Reshaping a minibinder against a DUF3052 protein

The target was a DUF3052 domain-containing protein from Actinomycetota. Its binding site combined strand residues, many of them hydrophobic, with surrounding loops rich in acidic side chains. The binder was a helical protein of 78 residues. All structures and outcomes here were computed rather than measured, so the effects are plausible but untested.

The target sequence: MLLVNAPQSLPLDGDACDDGRPEPYDVILLFCPDAAALREGFAAARERLARDGGLWVCWPKRSSGVATDLSENPVRDHGLAQGLVDNKVCAVDETWSGLRFVYRLRDR

The starting binder: SEAAEQYLRMIRWIASVSRKLRRGDFTLEELRESKEAFEFYFELEMKAAKELSEAQREFLETLRDEVLEKFEERMREQ

Predicted complex (target, then binder):
């Protein structure tokens, strides 16, 4: 597991793997408070993702009260442009929404 | 917090099961046994995890379902 840009509410940031092996990761959480963070972080996270793994892009929920220029559609558009496909959306916690990106089957 | 630590510990554990599935060469019987053990330990941990929020529980269940789907895919390949 890799956490990128984890919020202060989480006790870990960076490589949270069980054995300290960095790559490839089966679960990556990329926390994006805004579109700049998404643009800066997505490609590096994609390169570290296992071919059968999930990259969760996380952004602040509207209900959190945190100002953001991100929502589901801009996040989806970015991931598709970067060559991944989305397959799930859900809350990650009380503050964060997440959209799961995976490699296309032909790229695995 | 205790809840945040428990939440991350569960995500890490679920990811480790997925990695073992990707790296291992398993018989059909080993896949069935490992899937059953995974389901049992997940249920046990969720029952013990009193401090998790509803959103955190839903995310953990989402990750569990992804791993269960990987078990099913591997079993079909046998």
């Amino acid at each position: 597991m890799l956490l990128v840009n984890a919020p202060q509410s989480l006790p870990l940031d960076g490589d949270a793997c069980d054995d300290g092996r960095p790559e490839p990761y089966d679960v990556i959480l990329l926390f994006c408070p805004d579109a700049a963070a998404l643009r800066e972080g997505f490609a590096a996270a994609r390169e570290r993702l296992a071919r059968d793994g999930g990259l969760w892009v996380c952004w602040p929920k509207r209900s959190s009260g945190v100002a953001t220029d991100l929502s589901e559609n801009p996040v989806r558009d970015h991931g598709l442009a970067q060559g991944l496909v989305d397959n799930k959306v859900c809350a990650v916690d009380e503050t964060w929404s997440g959209l799961r990106f995976v490699y296309r089957l032909r790229d695995r | 917090s205790e809840a945040a630590e428990q939440y991350l510990r569960m995500i890490r554990w679920i990811a480790s099961v997925s990695r073992k599935l990707r790296r291992g060469d398993f018989t059909l019987e080993e896949l069935r046994e490992s899937k059953e053990a995974f389901e049992f330990y997940f249920e046990l941990e969720m029952k013990a995890a009193k401090e998790l929020s509803e959103a955190q529980r839903e995310f953990l269940e989402t990750l569990r379902d992804e791993v269960l789907e990987k078990f099913e895919e591997r079993m079909r390949e046998q």

The binder's first helix ran from the target's L10 and P11, past M1 and V27, to D26 and D52. Its third helix lay across the target's W56 and C90. In each round, a script changed the best design so far, called the reference, and the result replaced it only if it was predicted to do better.

Round 1 tried L63H in the third helix, where the leucine rested against the target's W56. The model said this greatly weakened the interface. The histidine reached both V27 and W56 on the target, while the binder's T62 lost touch with the target's C90. A polar ring was probably a poor substitute for leucine on this greasy surface.

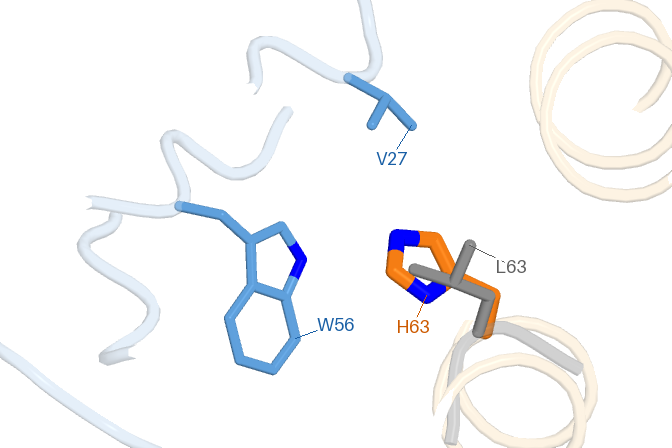
L63H beside the target's V27 and W56, with the old side chain gray, the new one orange and target residues blue. In every panel, a dashed line is a polar contact in that particular model; the text follows the consensus of the predictions, so the two can differ.

Round 2 made E5P near the start of the first helix, replacing a glutamate that leaned on the target's P11. This form was predicted to perform better than the reference, and it took over that role. The proline made no lasting contact, though the binder's A15 gained one with the target's M1. The contacts hardly explain the gain, but shedding a negative charge near an acidic target may have helped.

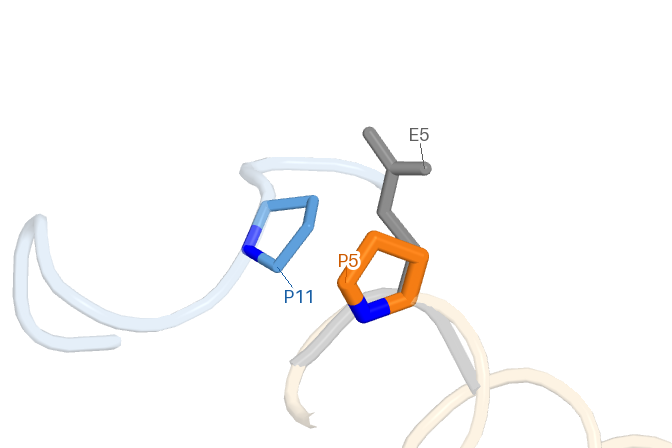
E5P and the target's P11.

Round 3 combined R22L/F59L. The arginine, in the first helix, formed salt bridges with the target's D26 and D52 and touched A50. The phenylalanine, in the third, sat against the target's L29, W56, C90 and V92. The pair severely weakened the predicted interaction, and the model could no longer place the binder reliably. Losing charge pairing and an aromatic ring together may have been too much, but the blame could not be divided.

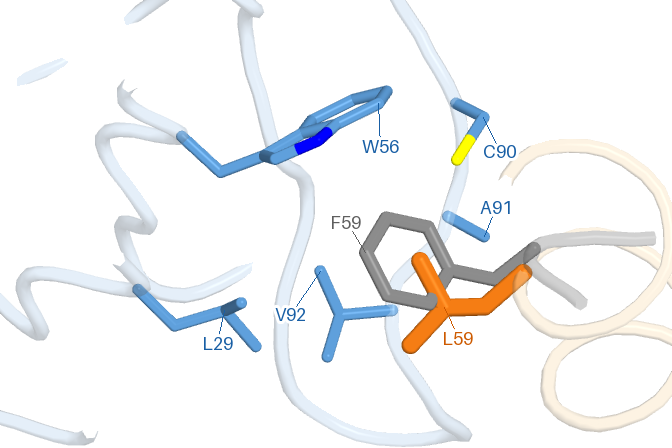
F59L with the target's L29, W56, C90, A91 and V92.

Round 4 tested R22K alone, at the same arginine bridging the target's D26 and D52. With this change, the modelled complex formed less readily. Lysine kept both bridges but lost the target's A50, and the binder's R19 and R23 lost their bridges to the target's D19. Arginine's broad, flat tip, which can donate hydrogen bonds in several directions, may have fitted here better than a compact amine.

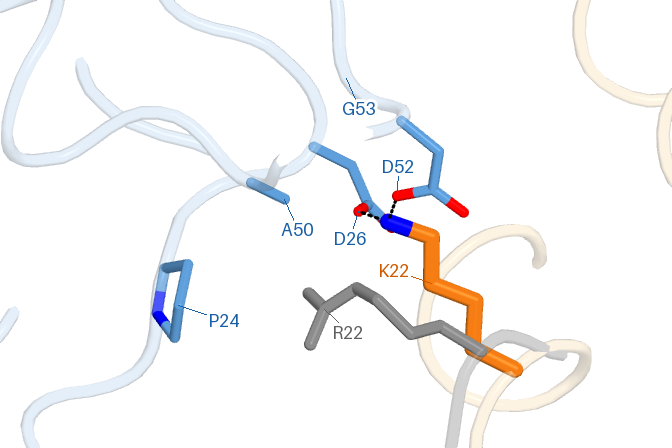
R22K among the target's P24, D26, A50, D52 and G53.

Round 5 tried R19Y/R22K, exchanging the arginine paired with the target's D19 as well as the one paired with D26 and D52. Predicted affinity fell. The tyrosine lay against the target's R21 and made a backbone hydrogen bond to D26, and the lysine held both bridges, but the binder's S18 let go of that same D26. Since R22K had done worse alone, the tyrosine's own effect was unclear.

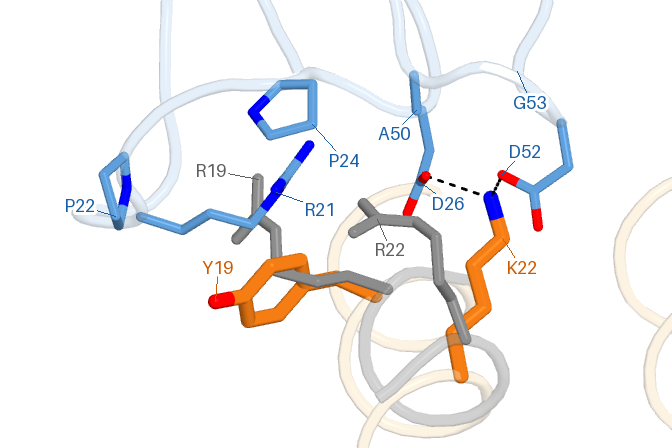
R19Y/R22K near the target's R21, P22, P24, D26 and D52.

Round 6 made A15S/R22E. The alanine, midway along the first helix, touched the target's M1 and V27, while the arginine bridged D26 and D52. The model reported a much weaker interface. The serine hydrogen-bonded to the backbone of the target's M1 but left V27, and the glutamate put negative charge beside both aspartates. Repulsion was the likeliest cause, though the more polar serine may have contributed.

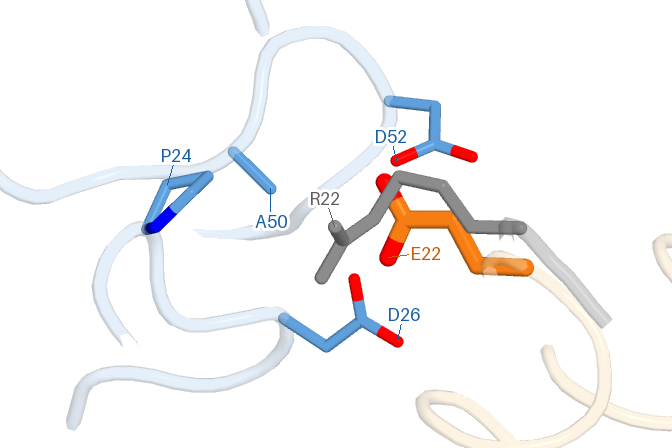
R22E with the target's P24, D26, A50 and D52.

Round 7 tried Y7I/F59M. The tyrosine, in the first helix, touched the target's L10 and hydrogen-bonded to the backbone of V92, next to the phenylalanine's patch of L29, W56, C90 and V92. This form performed far worse than the reference in the prediction, and the binder shifted. The isoleucine touched the target's V92 without the hydrogen bond, while the methionine left L29 and V92 and spread toward K88, V89 and R100. One or both aromatic rings had probably been holding the binder in position.

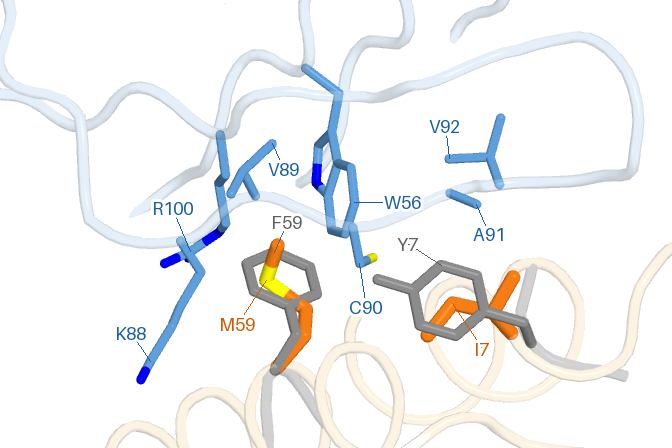
Y7I/F59M with the target's W56, K88, C90, V92 and R100, the old binder overlaid on the new pose.

Round 8 made L8F/R12H in the first helix, where the leucine touched the target's L10 and the arginine lay against M1 and A16. The pair left the predicted interaction about where it was, so the reference stayed. The phenylalanine added the target's L3, and the histidine kept only M1. Either both changes were tolerated or a gain offset a loss.

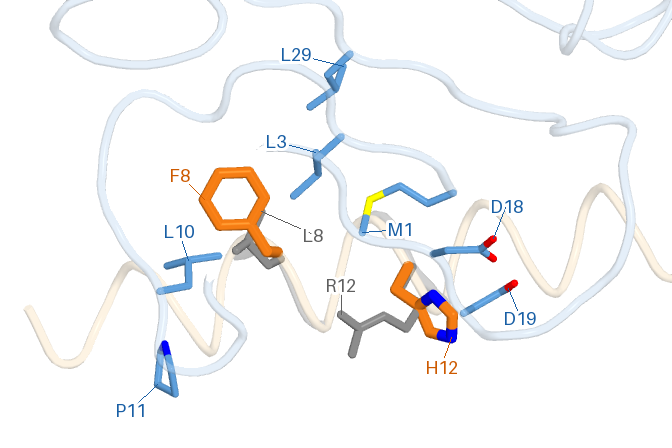
L8F/R12H near the target's M1, L3, L10 and P11.

Round 9 tested R22H, again at the arginine that met the target's D26, A50 and D52. The complex was expected to form less readily. Histidine touched and hydrogen-bonded to the target's D52, but both salt bridges were gone. Shorter and mostly uncharged, it probably could not serve both aspartates.

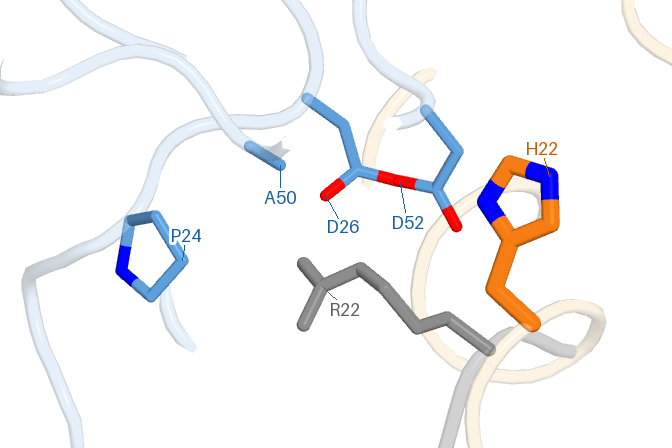
R22H beside the target's P24, D26, A50 and D52.

Round 10 combined L8V/I11W, at first-helix residues that touched the target's L10 and M1 respectively. Computed affinity dropped sharply. The valine met the target's L10 and L12, and the tryptophan spread over M1, L3, L10, L29 and V92. However, the binder's A15 lost the target's V27, and its L63 lost W56. The bulky ring may have propped the helices off the surface, although the valine's share was unknown.

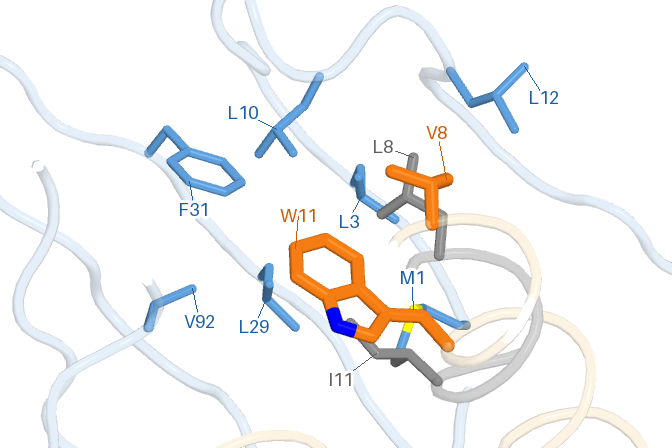
L8V/I11W with the target's M1, L3, L10, L12, L29 and V92.

Round 11 tried P5R/R12A. The proline had no consistent partner, and the arginine lay against the target's M1 and A16. According to the model, the pair strengthened the interface, and this design became the reference. R5 restored contact with the target's P11, while A12 only grazed M1 and D18. Moving the arginine may have given it a more useful spot and relieved crowding, but neither change was tested alone.

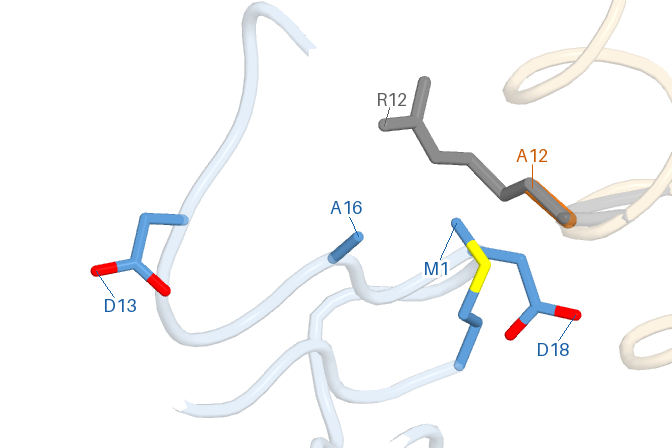
R12A and the target's M1, D13, A16 and D18.

Round 12 brought R22K to the new reference, whose arginine still bridged the target's D26 and D52. This form was predicted to perform far worse. Lysine kept the bridges and added a hydrogen bond to the backbone of the target's D52, but the binder's S18 lost its hold on D26. The contacts do not account for so large a drop, though it again suggested that shape mattered alongside charge.

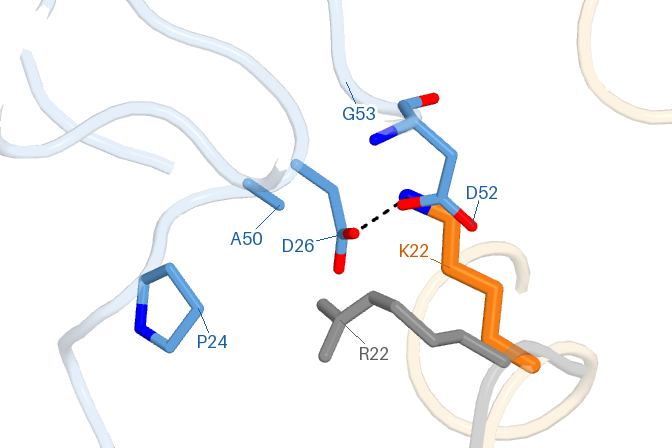
R22K with the target's P24, D26, A50, D52 and G53.

Round 13 made A4H/S18R in the first helix. The alanine brushed the target's S9, L10 and P11, and the serine hydrogen-bonded to D26. Together the changes weakened the modelled interaction. The histidine settled against the target's L10 and P11, and the arginine bridged D26 and D52 but came close to the like-charged R100. The binder's K70 lost its bridge to the target's D26 and its hydrogen bond to D52, so the new arginine may have been competing for partners already taken.

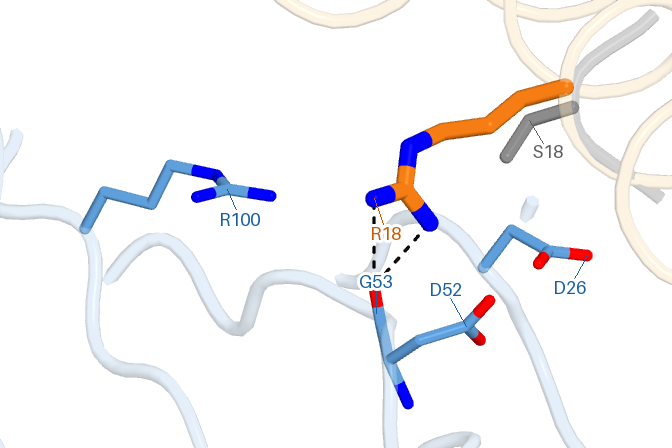
S18R among the target's D26, D52, G53 and R100.

Round 14 tried R22A/A55H. The arginine paired with the target's D26 and D52, and the alanine, early in the third helix, touched D93 and E94. The complex formed less readily in the model. The histidine kept those neighbors, added the target's A91 and hydrogen-bonded to K61, but A22 scarcely reached D52. The lost salt bridges probably outweighed anything the histidine offered.

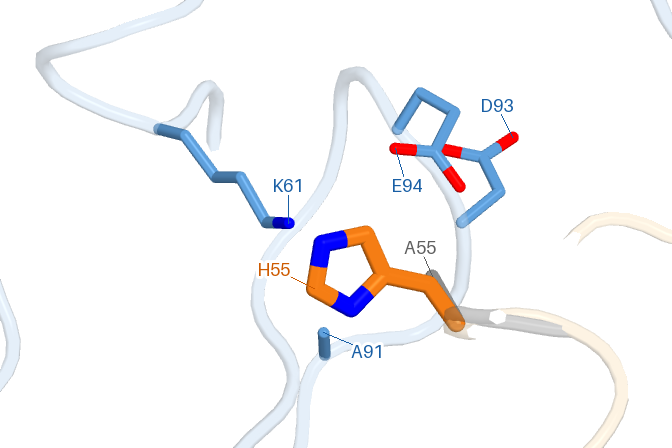
A55H with the target's K61, A91, D93 and E94.

Round 15 combined L8Y/R22Q. In this reference the leucine touched the target's L3, L10, P11 and L12, and the arginine held D26 and D52. Expected affinity went down. The tyrosine kept only the target's L3 and L10, and the glutamine touched D52 without a salt bridge. An earlier design with a ring at position 8 had held level, which made the missing charge the stronger suspect.

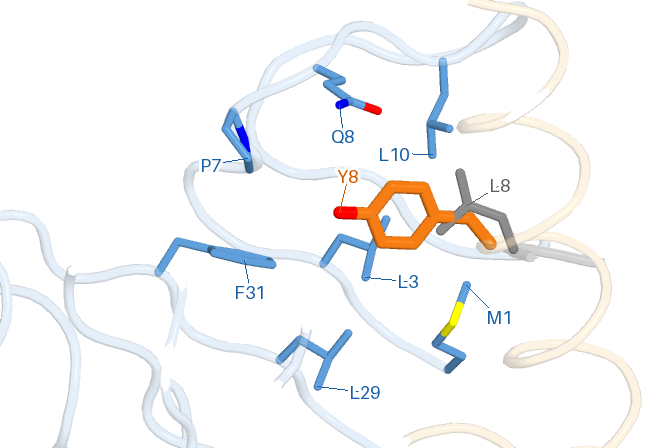
L8Y near the target's M1, L3, L10 and L29.

Round 16 made S16D/S18A in the first helix, where S16 touched the target's D18 and S18 hydrogen-bonded to D26. The model said the pair strengthened the interface, making it the new reference. D16 formed a salt bridge with the target's R21, and A18 stayed against D26 without the hydrogen bond. The binder's R22 gained a hydrogen bond to the backbone of the target's P24, though its R19 lost the bridge to D19. The new charge pair and alanine's liking for helices were both plausible contributors.

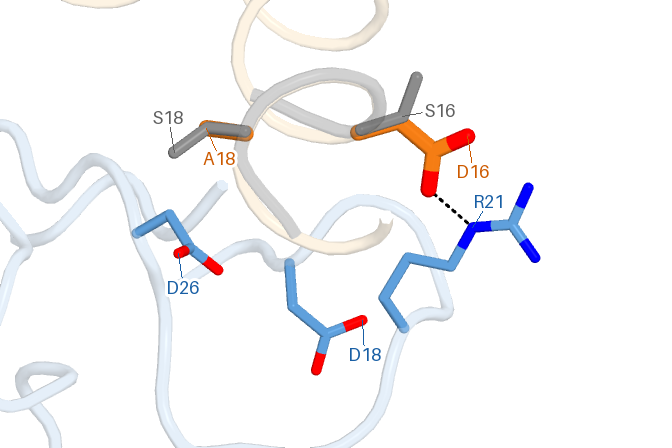
S16D/S18A with the target's D18, R21 and D26.

Round 17 tried Q56H/E66D in the third helix. The glutamine touched the target's D93, and the glutamate bridged to R100. This form was predicted to perform on a par with the reference, and it was not kept. The histidine still touched the target's D93, and the aspartate bridged both K88 and R100, while the binder's T62 lost contact with K88 and C90. Preserving the negative charge may have been what counted.

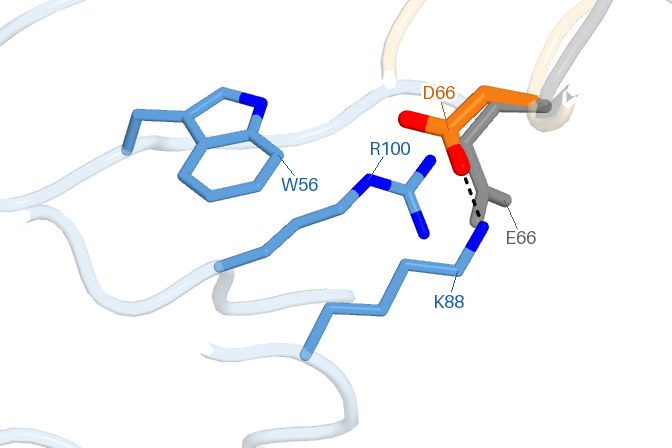
E66D beside the target's W56, K88 and R100.

Round 18 made A55N/F59V. The alanine touched the target's D93 and E94, and the phenylalanine covered L29, W56, C90 and V92. The pair greatly weakened the predicted interaction, and the binder moved. The asparagine hydrogen-bonded to the backbone of the target's V89 and A91, while the valine touched W56, K88 and C90 but missed L29 and V92. Valine was probably too small to fill the ring's place, though the asparagine may also have encouraged the shift.

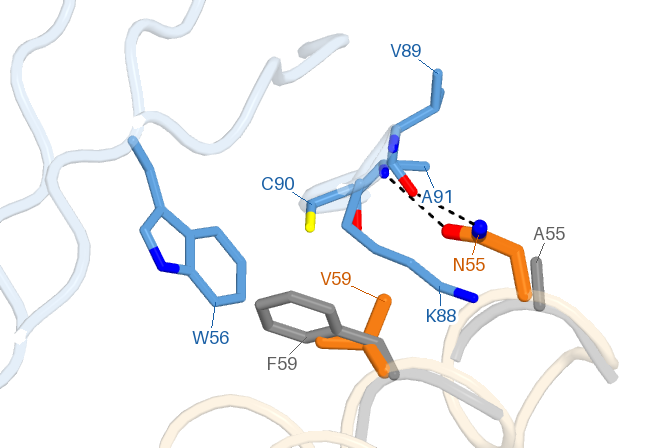
A55N/F59V with the target's W56, K88, V89, C90 and A91, the old binder overlaid on the new pose.

The best design was the one from round 16, carrying E5R/R12A/S16D/S18A relative to the start. It was predicted to bind far better than the starting binder, with a confidently modelled interface.

The final binder: SEAARQYLRMIAWIADVARKLRRGDFTLEELRESKEAFEFYFELEMKAAKELSEAQREFLETLRDEVLEKFEERMREQ

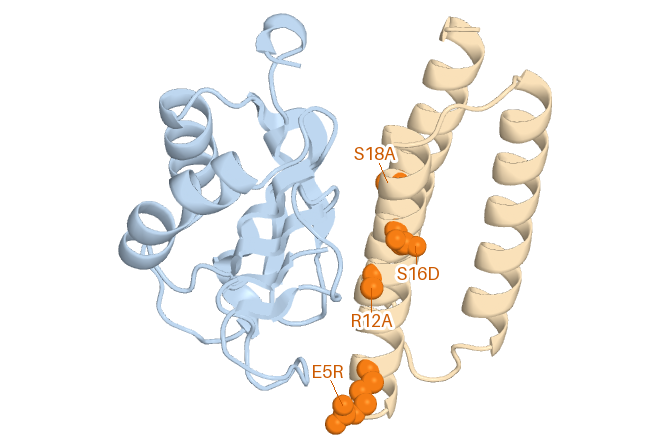
The final complex, with the target pale blue, the binder pale orange and the side chains that differ from the start as orange spheres.

The predictions favored a hydrophobic center with matched charges around it. In the center, that meant phenylalanine at binder position 59, over the target's L29, W56, C90 and V92, with leucine at 63 and tyrosine at 7 nearby. Every design lacking F59 fared far worse, though each carried another change too. At the rim, the clearest preference was arginine at binder position 22, facing the target's D26 and D52, where even lysine fell short. An acid at 66 suited the target's R100, and the best design had another at 16, opposite the target's R21.

Along the first helix, the favored designs had arginine at 5, moderate hydrophobic side chains at 8 and 11, and alanines at 12, 15 and 18, although support for these came mostly from paired changes. The predictions argued against histidine at 63 and, less directly, against tryptophan at 11, an acid at 22 and an extra arginine at 18. New contacts were a poor bargain when they came at the expense of the existing fit.